Scientist: The target is 50S ribosomal protein L17 from Candidatus Nasuia deltocephalinicola: MRHYFKFRSFGSSNSYRKSLFINLCNCLIKYEFLNIGLLKAKELKIFLEPIITISKNYSNFNFKFLYKKIKNIDTIFKLFKIIGPRYVFKNGGYLKIYKNGFRKGDNSSTCIISFV

The starting antibody Fv, with VH and VL each numbered sequentially, is: VH: QVQLPESGPRLVKPSETLSLTCSVSGESITNTELYWTWIRQHPGKGLEWIGNIYYSGRTYYSPSLKTRLTISIDTSKNQFYLRLNSATAADTAVYYCARGSARYQGGSKFQLAMDVWGQGTTVTVSS VL: DIVMTQSPLSLPVTPGEPASISCRSSQSLVILGGYQLIDWYLQKPGQSPQLLIYLASNRASGVPDRFSGSGSGTYFTLKISRVEAEDVGVYYCMQEDFFIYTFGQGTKVEIK

Folding the sequences together gives this model.
């Protein structure tokens, strides 16, 4: 479908995957927790930690920078108005991953990622 | 019900520090979707924003007052405070504390507003 | 600093009449994505201020539908479709530049 030639014509799988990832970022900022796969949670944490650091200080430059990354104005509002000020005295570590540690042989790795 | 009574001396001498307390009742001052605000109103005049504080201790001050102003928070007492150094007669006003709300309302629209206000306390700066 | 200028400063009304208050900002209050960073407050006689309208056009909880806000850019309007006696007081617009706030001078609405 999207792997080599025909499916790149419909919108690349990279473009679709990036759009879904940004939607997860917006949901995490809005709800402040998500129950998702462990790999995706790690990717969200790596992506969002620098963004939260930037959100500690409002400027027109930082607003435009976050807009390029996030695209959702409500999310950027919350980042600057709430999330940034909340963590102003903390340097990194704004998000934590809590693993659901069941091993039943058929269990997949899932976790909760949330704000500290 | 959320209430924000202001308290402190009603008379302050010139050059002294104006100090006020806002006691928050009916909710926690550490609510992560809220911020805490001081506003004043001079006799016969309009409203003037003084500053905001977050439970983390982060503050934002009016540029006109910034050099004399300290806003602080004590989460264990559920209170936040106003200190304005070197008071003058121009600081005579009714002082309000208010709750700022920054949360999703009515679906997905993000609300930013001061939605709960104290009753106000009059402070006179006079010899 | 952003300066907020209200007009008129005094507005005598007769109950049942419409009323309109304007507020002009010294710079645009529209940010990326179309949000307009302006709120409206009412201070009734002897009372603390109360929120009426947030983000230009959204009524706060419990605010009657006779109140509406509109405008764009640097010019904003609060309208009361039919003034009631309980609507007297001083109306303030306020800009919220995320962390720095500025009030207009106020518009005193009073019965003729």
């Amino acid at each position: 479908m999207r792997h080599y030639f025909k499916f790149r014509s419909f919108g690349s799988s990279n473009s679709y995957r990036k759009s879904l990832f940004i939607n997860l970022c917006n949901c995490l900022i809005k709800y402040e927790f998500l129950n998702i796969g462990l790999l995706k949670a790690k990717e969200l944490k790596i992506f969002l930690e620098p963004i939260i650091t930037i959100s500690k200080n409002y400027s027109n430059f930082n607003f435009k920078f976050l807009y390029k990354k996030i695209k959702n104005i409500d999310t950027i509002f919350k980042l600057f108005k709430i999330i940034g000020p909340r963590y102003v005295f903390k340097n990194g570590g704004y998000l934590k991953i809590y693993k659901n540690g069941f091993r039943k042989g058929d269990n997949s790795s899932t976790c909760i990622i949330s704000f500290v | 019900q959320v209430q924000l009574p202001e308290s402190g001396p009603r008379l302050v001498k010139p050059s002294e520090t104006l100090s006020l307390t806002c006691s928050v009742s009916g909710e926690s001052i550490t609510n992560t979707e809220l911020y805490w605000t001081w506003i004043r109103q001079h006799p016969g005049k309009g409203l003037e924003w003084i500053g905001n504080i977050y439970y983390s201790g982060r503050t934002y001050y009016s540029p006109s007052l910034k050099t004399r102003l300290t806003i602080s928070i004590d989460t264990s007492k559920n209170q936040f405070y106003l200190r304005l150094n070197s008071a003058t007669a121009a600081d005579t006003a009714v002082y309000y504390c208010a709750r700022g709300s920054a949360r999703y309302q009515g679906g997905s629209k993000f609300q930013l507003a001061m939605d709960v206000w104290g009753q106000g306390t009059t402070v006179t700066v006079s010899s | 600093d952003i300066v907020m200028t209200q007009s008129p400063l005094s507005l005598p009304v007769t109950p049942g009449e419409p009323a309109s208050i304007s507020c002009r900002s010294s710079q645009s209050l529209v940010i990326l994505g179309g949000y307009q960073l302006i709120d409206w407050y009412l201070q009734k006689p002897g009372q603390s201020p109360q929120l009426l309208i947030y983000l230009a056009s959204n009524r706060a909880s419990g605010v009657p539908d006779r109140f509406s806000g509109s405008g764009s850019g640097t010019y904003f309007t609060l309208k009361i479709s039919r003034v009631e006696a309980e609507d007297v007081g001083v109306y303030y617009c306020m800009q919220e530049d995320f962390f720095i706030y500025t009030f207009g001078q106020g518009t005193k609405v009073e019965i003729k």

Colleague: All the structures and binding effects we discuss are computed predictions, not measurements.

Scientist: Can VL F99N be regarded as beneficial for engaging the target?

Colleague: Yes, it is predicted to be beneficial. In CDR-L3, the phenylalanine rests against target Y58, F80 and P85, while the smaller, polar asparagine keeps only Y58. Elsewhere, VL L55 reaches target F77, and a hydrogen bond to target D74 passes from VL Y35 to the VH F110 backbone. Removing the ring may let the loops settle better. This design becomes the parent sequence.

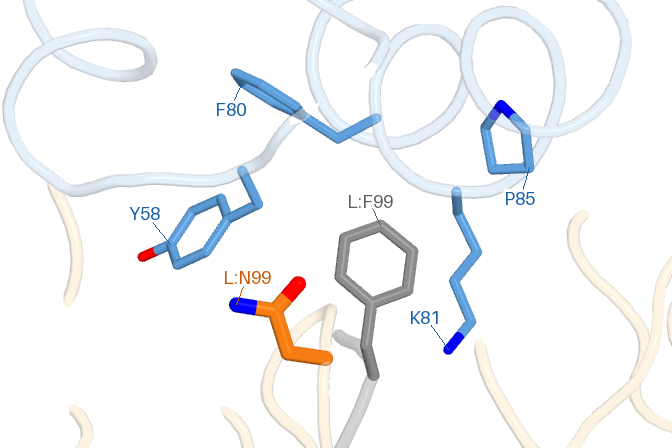
VL F99N near target Y58, F80, K81 and P85, with the old side chain gray, the new one orange and target residues blue. Each close-up shows one of several predicted models, with close polar atoms joined by dashes; some don't hold up in repeat predictions, and the text doesn't count them.

Scientist: Does VH T32R reduce how well the binder holds on?

Colleague: No, the predicted hold becomes firmer. This CDR-H1 threonine touches only target R86, with a backbone hydrogen bond. Arginine keeps that and adds a salt bridge with target E32, plus hydrogen bonds to target Y87 and the V116 backbone. These gains apparently outweigh placing a positive charge near target R86. The mutation joins the parent sequence.

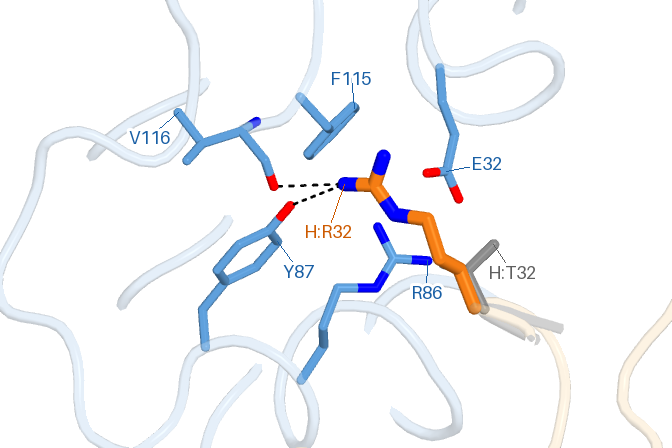
VH T32R with target E32, R86, Y87, F115 and V116.

Scientist: Which better describes VH S56P: a stronger binder than the parent sequence, or a weaker one?

Colleague: A weaker one, by prediction. The CDR-H2 serine hydrogen-bonds to the backbone of target P85. Proline still touches target R86 and adds F89, but it cannot donate a hydrogen bond, which probably costs more than the new packing returns. Serine stays.

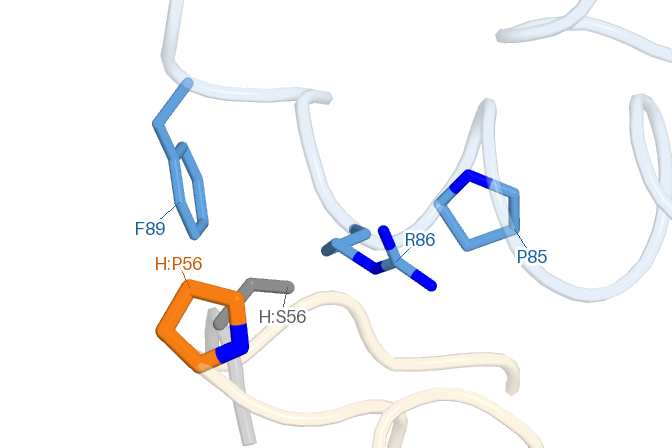
VH S56P with target P85, R86 and F89.

Scientist: Is VH R32D beneficial for engaging the target?

Colleague: No, it is predicted to be highly detrimental. Aspartate forms a salt bridge with target R86, but gives up the hydrogen bonds to target Y87 and V116 and faces target E32 with a like charge. The site seems to suit a long, positive side chain, so arginine remains.

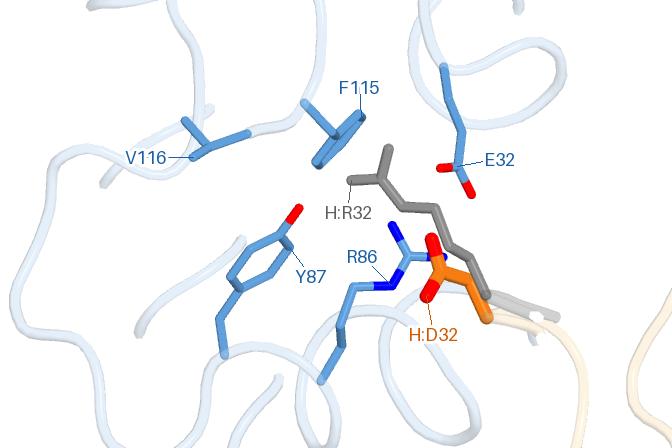
VH R32D with target E32, R86, Y87, F115 and V116.

Scientist: Does VH F110D loosen the hold on the target?

Colleague: Yes, the modelled hold is reduced. This CDR-H3 phenylalanine lies against D74, F77 and K78 on a target helix, and its backbone hydrogen-bonds to that D74. Aspartate makes no lasting contact. A salt bridge appears between VL E96 and target K81, but apparently cannot replace the ring's broad packing. The parent sequence is unchanged.

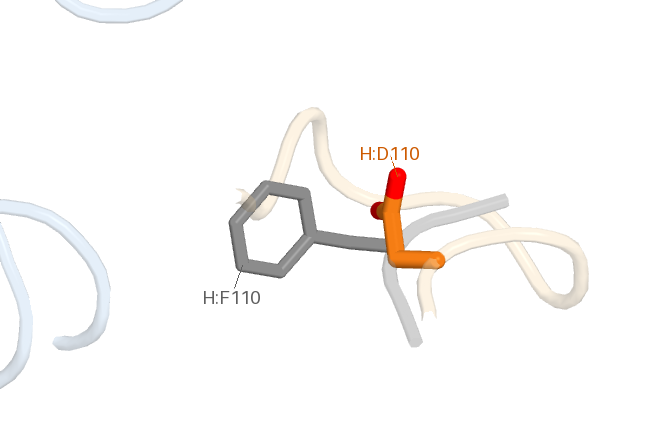
VH F110D, with the old binder laid onto the new pose and no target residue close enough to draw.

Scientist: With VH Y55K and VL D97Y together, is the binder stronger or weaker?

Colleague: Stronger, in the prediction. In CDR-H2, VH Y55 touches target R86, whereas lysine finds no stable partner. In CDR-L3, VL D97 grazes target Y58, and tyrosine merely grazes N60. Elsewhere, VL E96 gains a salt bridge with target K81 and VH F110 reaches target I82, while VH R32 loses its bond to target Y87. The mutated residues' own contacts do not explain the gain, and neither can be credited alone. Both enter the parent sequence.

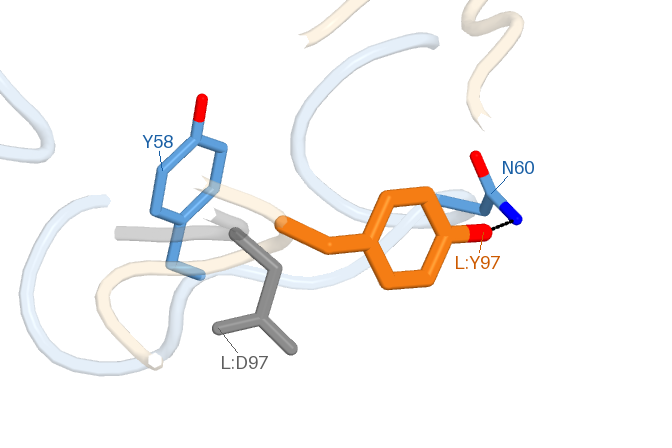
VL D97Y with target Y58 and N60.

Scientist: Can VL I31L be considered beneficial?

Colleague: No, it is expected to be detrimental. This CDR-L1 isoleucine touches target F63, and leucine touches both F63 and F77. The contacts do not account for the loss, though the different branching may suit the loop less well. Isoleucine stays.

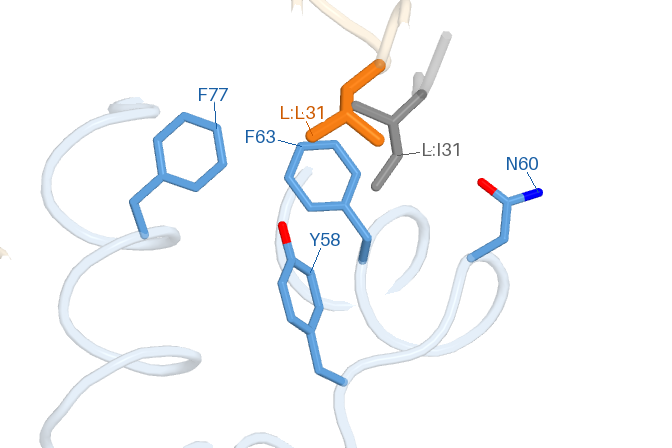
VL I31L with target Y58, N60, F63 and F77.

Scientist: Does VL I31V reduce the hold?

Colleague: Yes, the predicted hold is greatly reduced. Valine still meets target F63, but contacts shift elsewhere: VH Y60 leaves target P85 and VH F110 leaves target I82, while VH L112 gains target F77. With both leucine and valine faring worse, isoleucine's exact size and shape seem to matter, and it is retained.

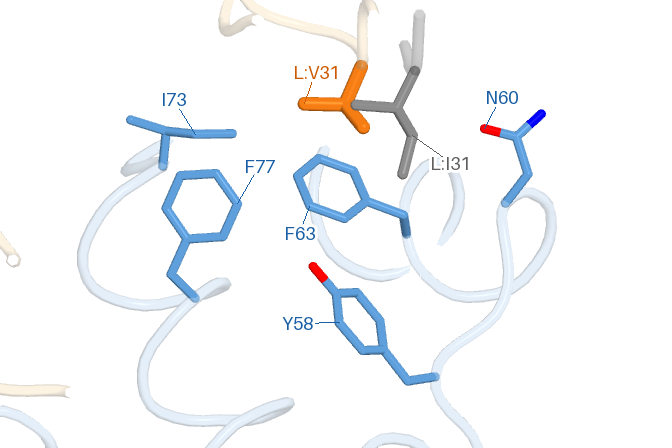
VL I31V with target Y58, N60, F63, I73 and F77.

Scientist: Which describes VH A102V with VL L32H: stronger than the parent sequence, or weaker?

Colleague: Much weaker, as modelled. In CDR-H3, valine touches target I82 just as alanine does. In CDR-L1, leucine lies across target F63, K64 and Y67, while histidine keeps only F63 and hydrogen-bonds to target N60. VL N99 also loses a hydrogen bond that it makes to the target F80 backbone in the parent sequence. This design cannot separate the two mutations, and neither is kept.

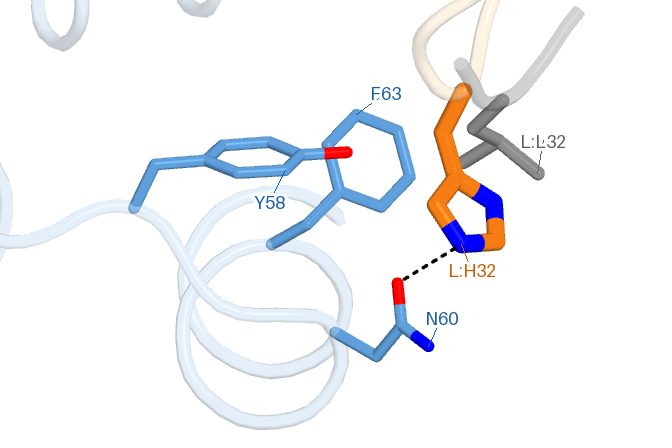
VL L32H with target Y58, N60 and F63, the old binder laid onto the new pose.

Scientist: Does VH Y104F benefit engagement of the target?

Colleague: No, the computed effect is strongly detrimental. The CDR-H3 tyrosine rests against target K30 and K78, and phenylalanine keeps both and adds D74. Among other shifts, VH F110 leaves target I82, and VL N99 trades its hydrogen bond from target F80 to K81. The hydroxyl seems important, although no modelled bond from it explains so large a loss. Tyrosine stays.

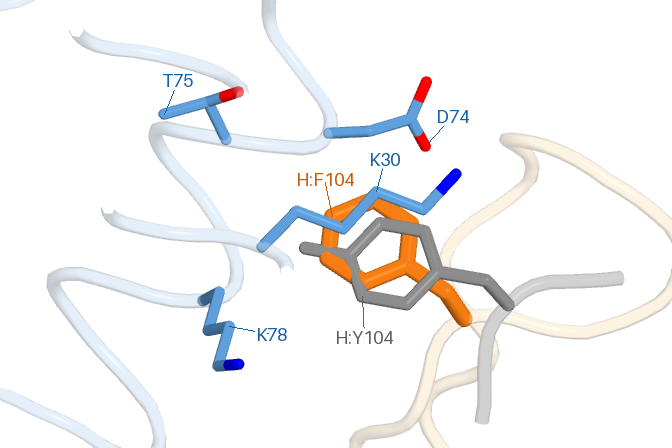
VH Y104F with target K30, D74, T75 and K78.

Scientist: Does VL L32H on its own weaken the hold?

Colleague: Yes, the predicted hold is reduced. Histidine touches target F63 but loses K64 and Y67, suggesting that nonpolar leucine fits this helix face better. The drop is smaller than when VH A102V accompanies it, so that valine probably adds a cost in the pair. Leucine remains.

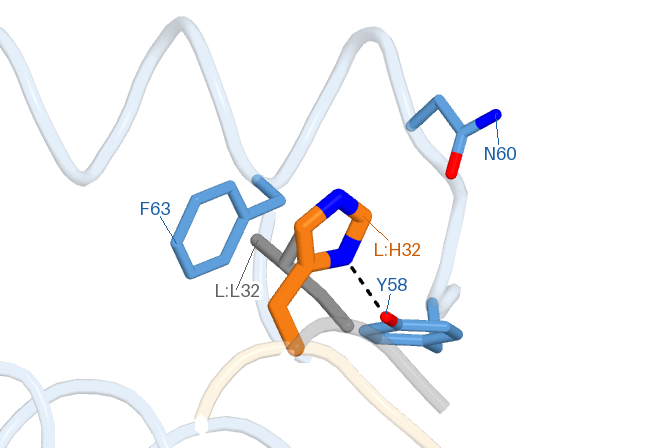
VL L32H beside target Y58, N60 and F63, with the old binder superimposed on the new pose.

Scientist: Is the design with VH Y54H and VH Y104F a stronger binder or a weaker one?

Colleague: A far weaker one, by prediction. In CDR-H2, VH Y54 hydrogen-bonds to the target K81 backbone and sits against target K81, I82 and P85. Histidine retains only P85. VH F104 again adds target D74, while VH R32 loses its salt bridge with target E32. Since VH Y104F alone is already very unfavorable, the histidine's share is unclear. Neither is adopted.

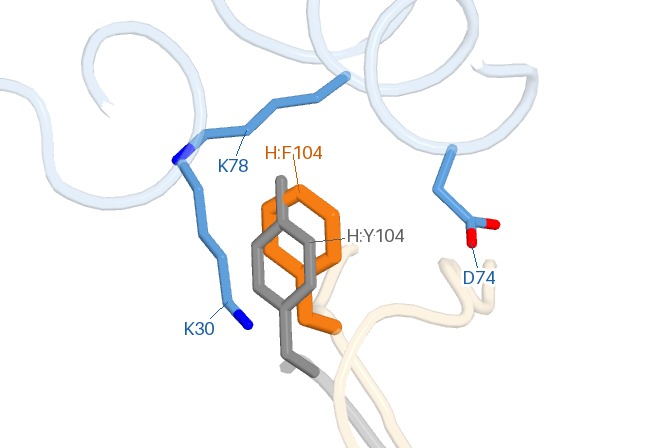
VH Y104F with target K30, D74 and K78.

Scientist: Can VL L32H with VL E96D be regarded as beneficial?

Colleague: No, the pair is predicted to be detrimental. Histidine now hydrogen-bonds to target Y58 and touches N60 and F63, but again loses target K64 and Y67. In CDR-L3, the glutamate's salt bridge with target K81 gives way to a backbone hydrogen bond, perhaps because aspartate is shorter. VL L32H alone fares similarly, so VL E96D has no clear effect of its own. The parent sequence stands.

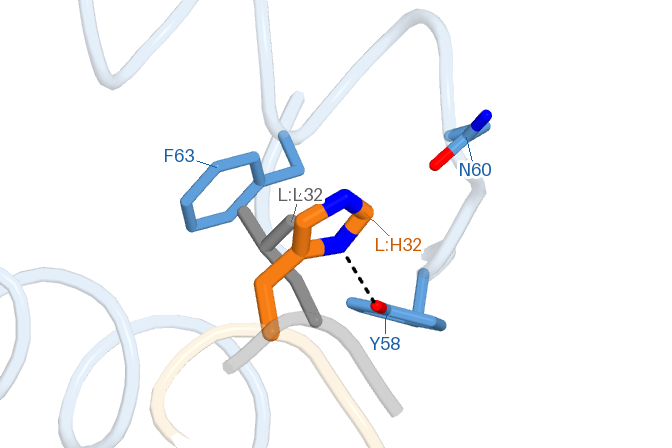
VL L32H near target Y58, N60 and F63, with the old binder overlaid on the new pose.

Scientist: Does VH S56G reduce how well the binder holds on?

Colleague: Yes, the expected hold falls sharply. Glycine loses the hydrogen bond to the target P85 backbone and only brushes target R86 and F89. VH R32 also loses its bond to target V116. Flexible glycine and rigid proline both fall short, which points to the serine hydroxyl. Serine is kept.

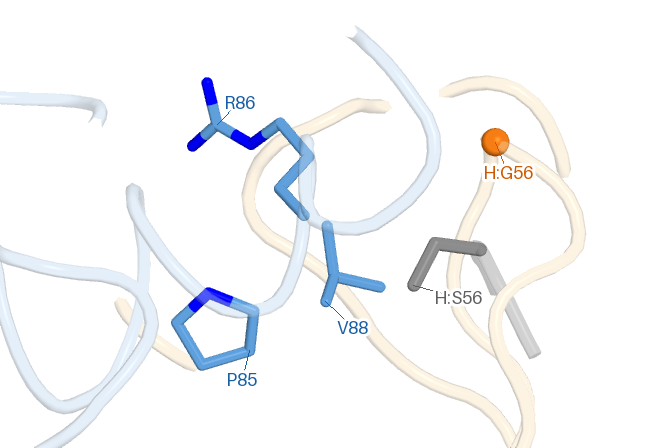
VH S56G with target P85, R86 and V88.

Scientist: Which design is best overall?

Colleague: The one carrying VH T32R, VH Y55K, VL D97Y and VL F99N. Its interface is confidently modelled, and it is predicted to bind far better than the start: VH: QVQLPESGPRLVKPSETLSLTCSVSGESITNRELYWTWIRQHPGKGLEWIGNIYKSGRTYYSPSLKTRLTISIDTSKNQFYLRLNSATAADTAVYYCARGSARYQGGSKFQLAMDVWGQGTTVTVSS VL: DIVMTQSPLSLPVTPGEPASISCRSSQSLVILGGYQLIDWYLQKPGQSPQLLIYLASNRASGVPDRFSGSGSGTYFTLKISRVEAEDVGVYYCMQEYFNIYTFGQGTKVEIK

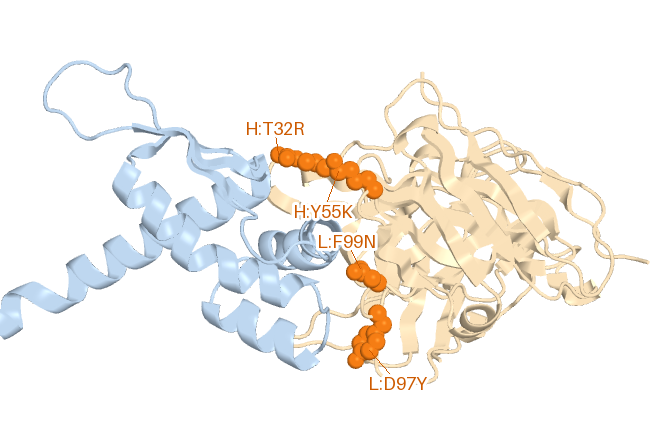
The final complex, with the target pale blue, the binder pale orange and side chains that differ from the start as orange spheres.

Scientist: What does this target want from a binder?

Colleague: The predictions favor a long, positive side chain at VH 32, reaching target E32 and the backbone of F115 and V116, and a small hydrogen-bond donor at VH 56 for the target P85 backbone. They favor aromatics along the target surface from D74 to P85: phenylalanine at VH 110, tyrosine at VH 104 and, less certainly, tyrosine at VH 54. Around target F63 they prefer nonpolar VL I31 and L32. In CDR-L3, they prefer asparagine to phenylalanine at VL 99, and VL E96 pairs with target K81. VH K55 and VL Y97 are supported only together.

They disfavor aspartate at VH 32 or 110, proline or glycine at VH 56, and histidine at VL 32. Even conservative mutations such as VL I31L, VL I31V and VH Y104F are predicted to weaken binding, although each keeps the original residue's target contacts.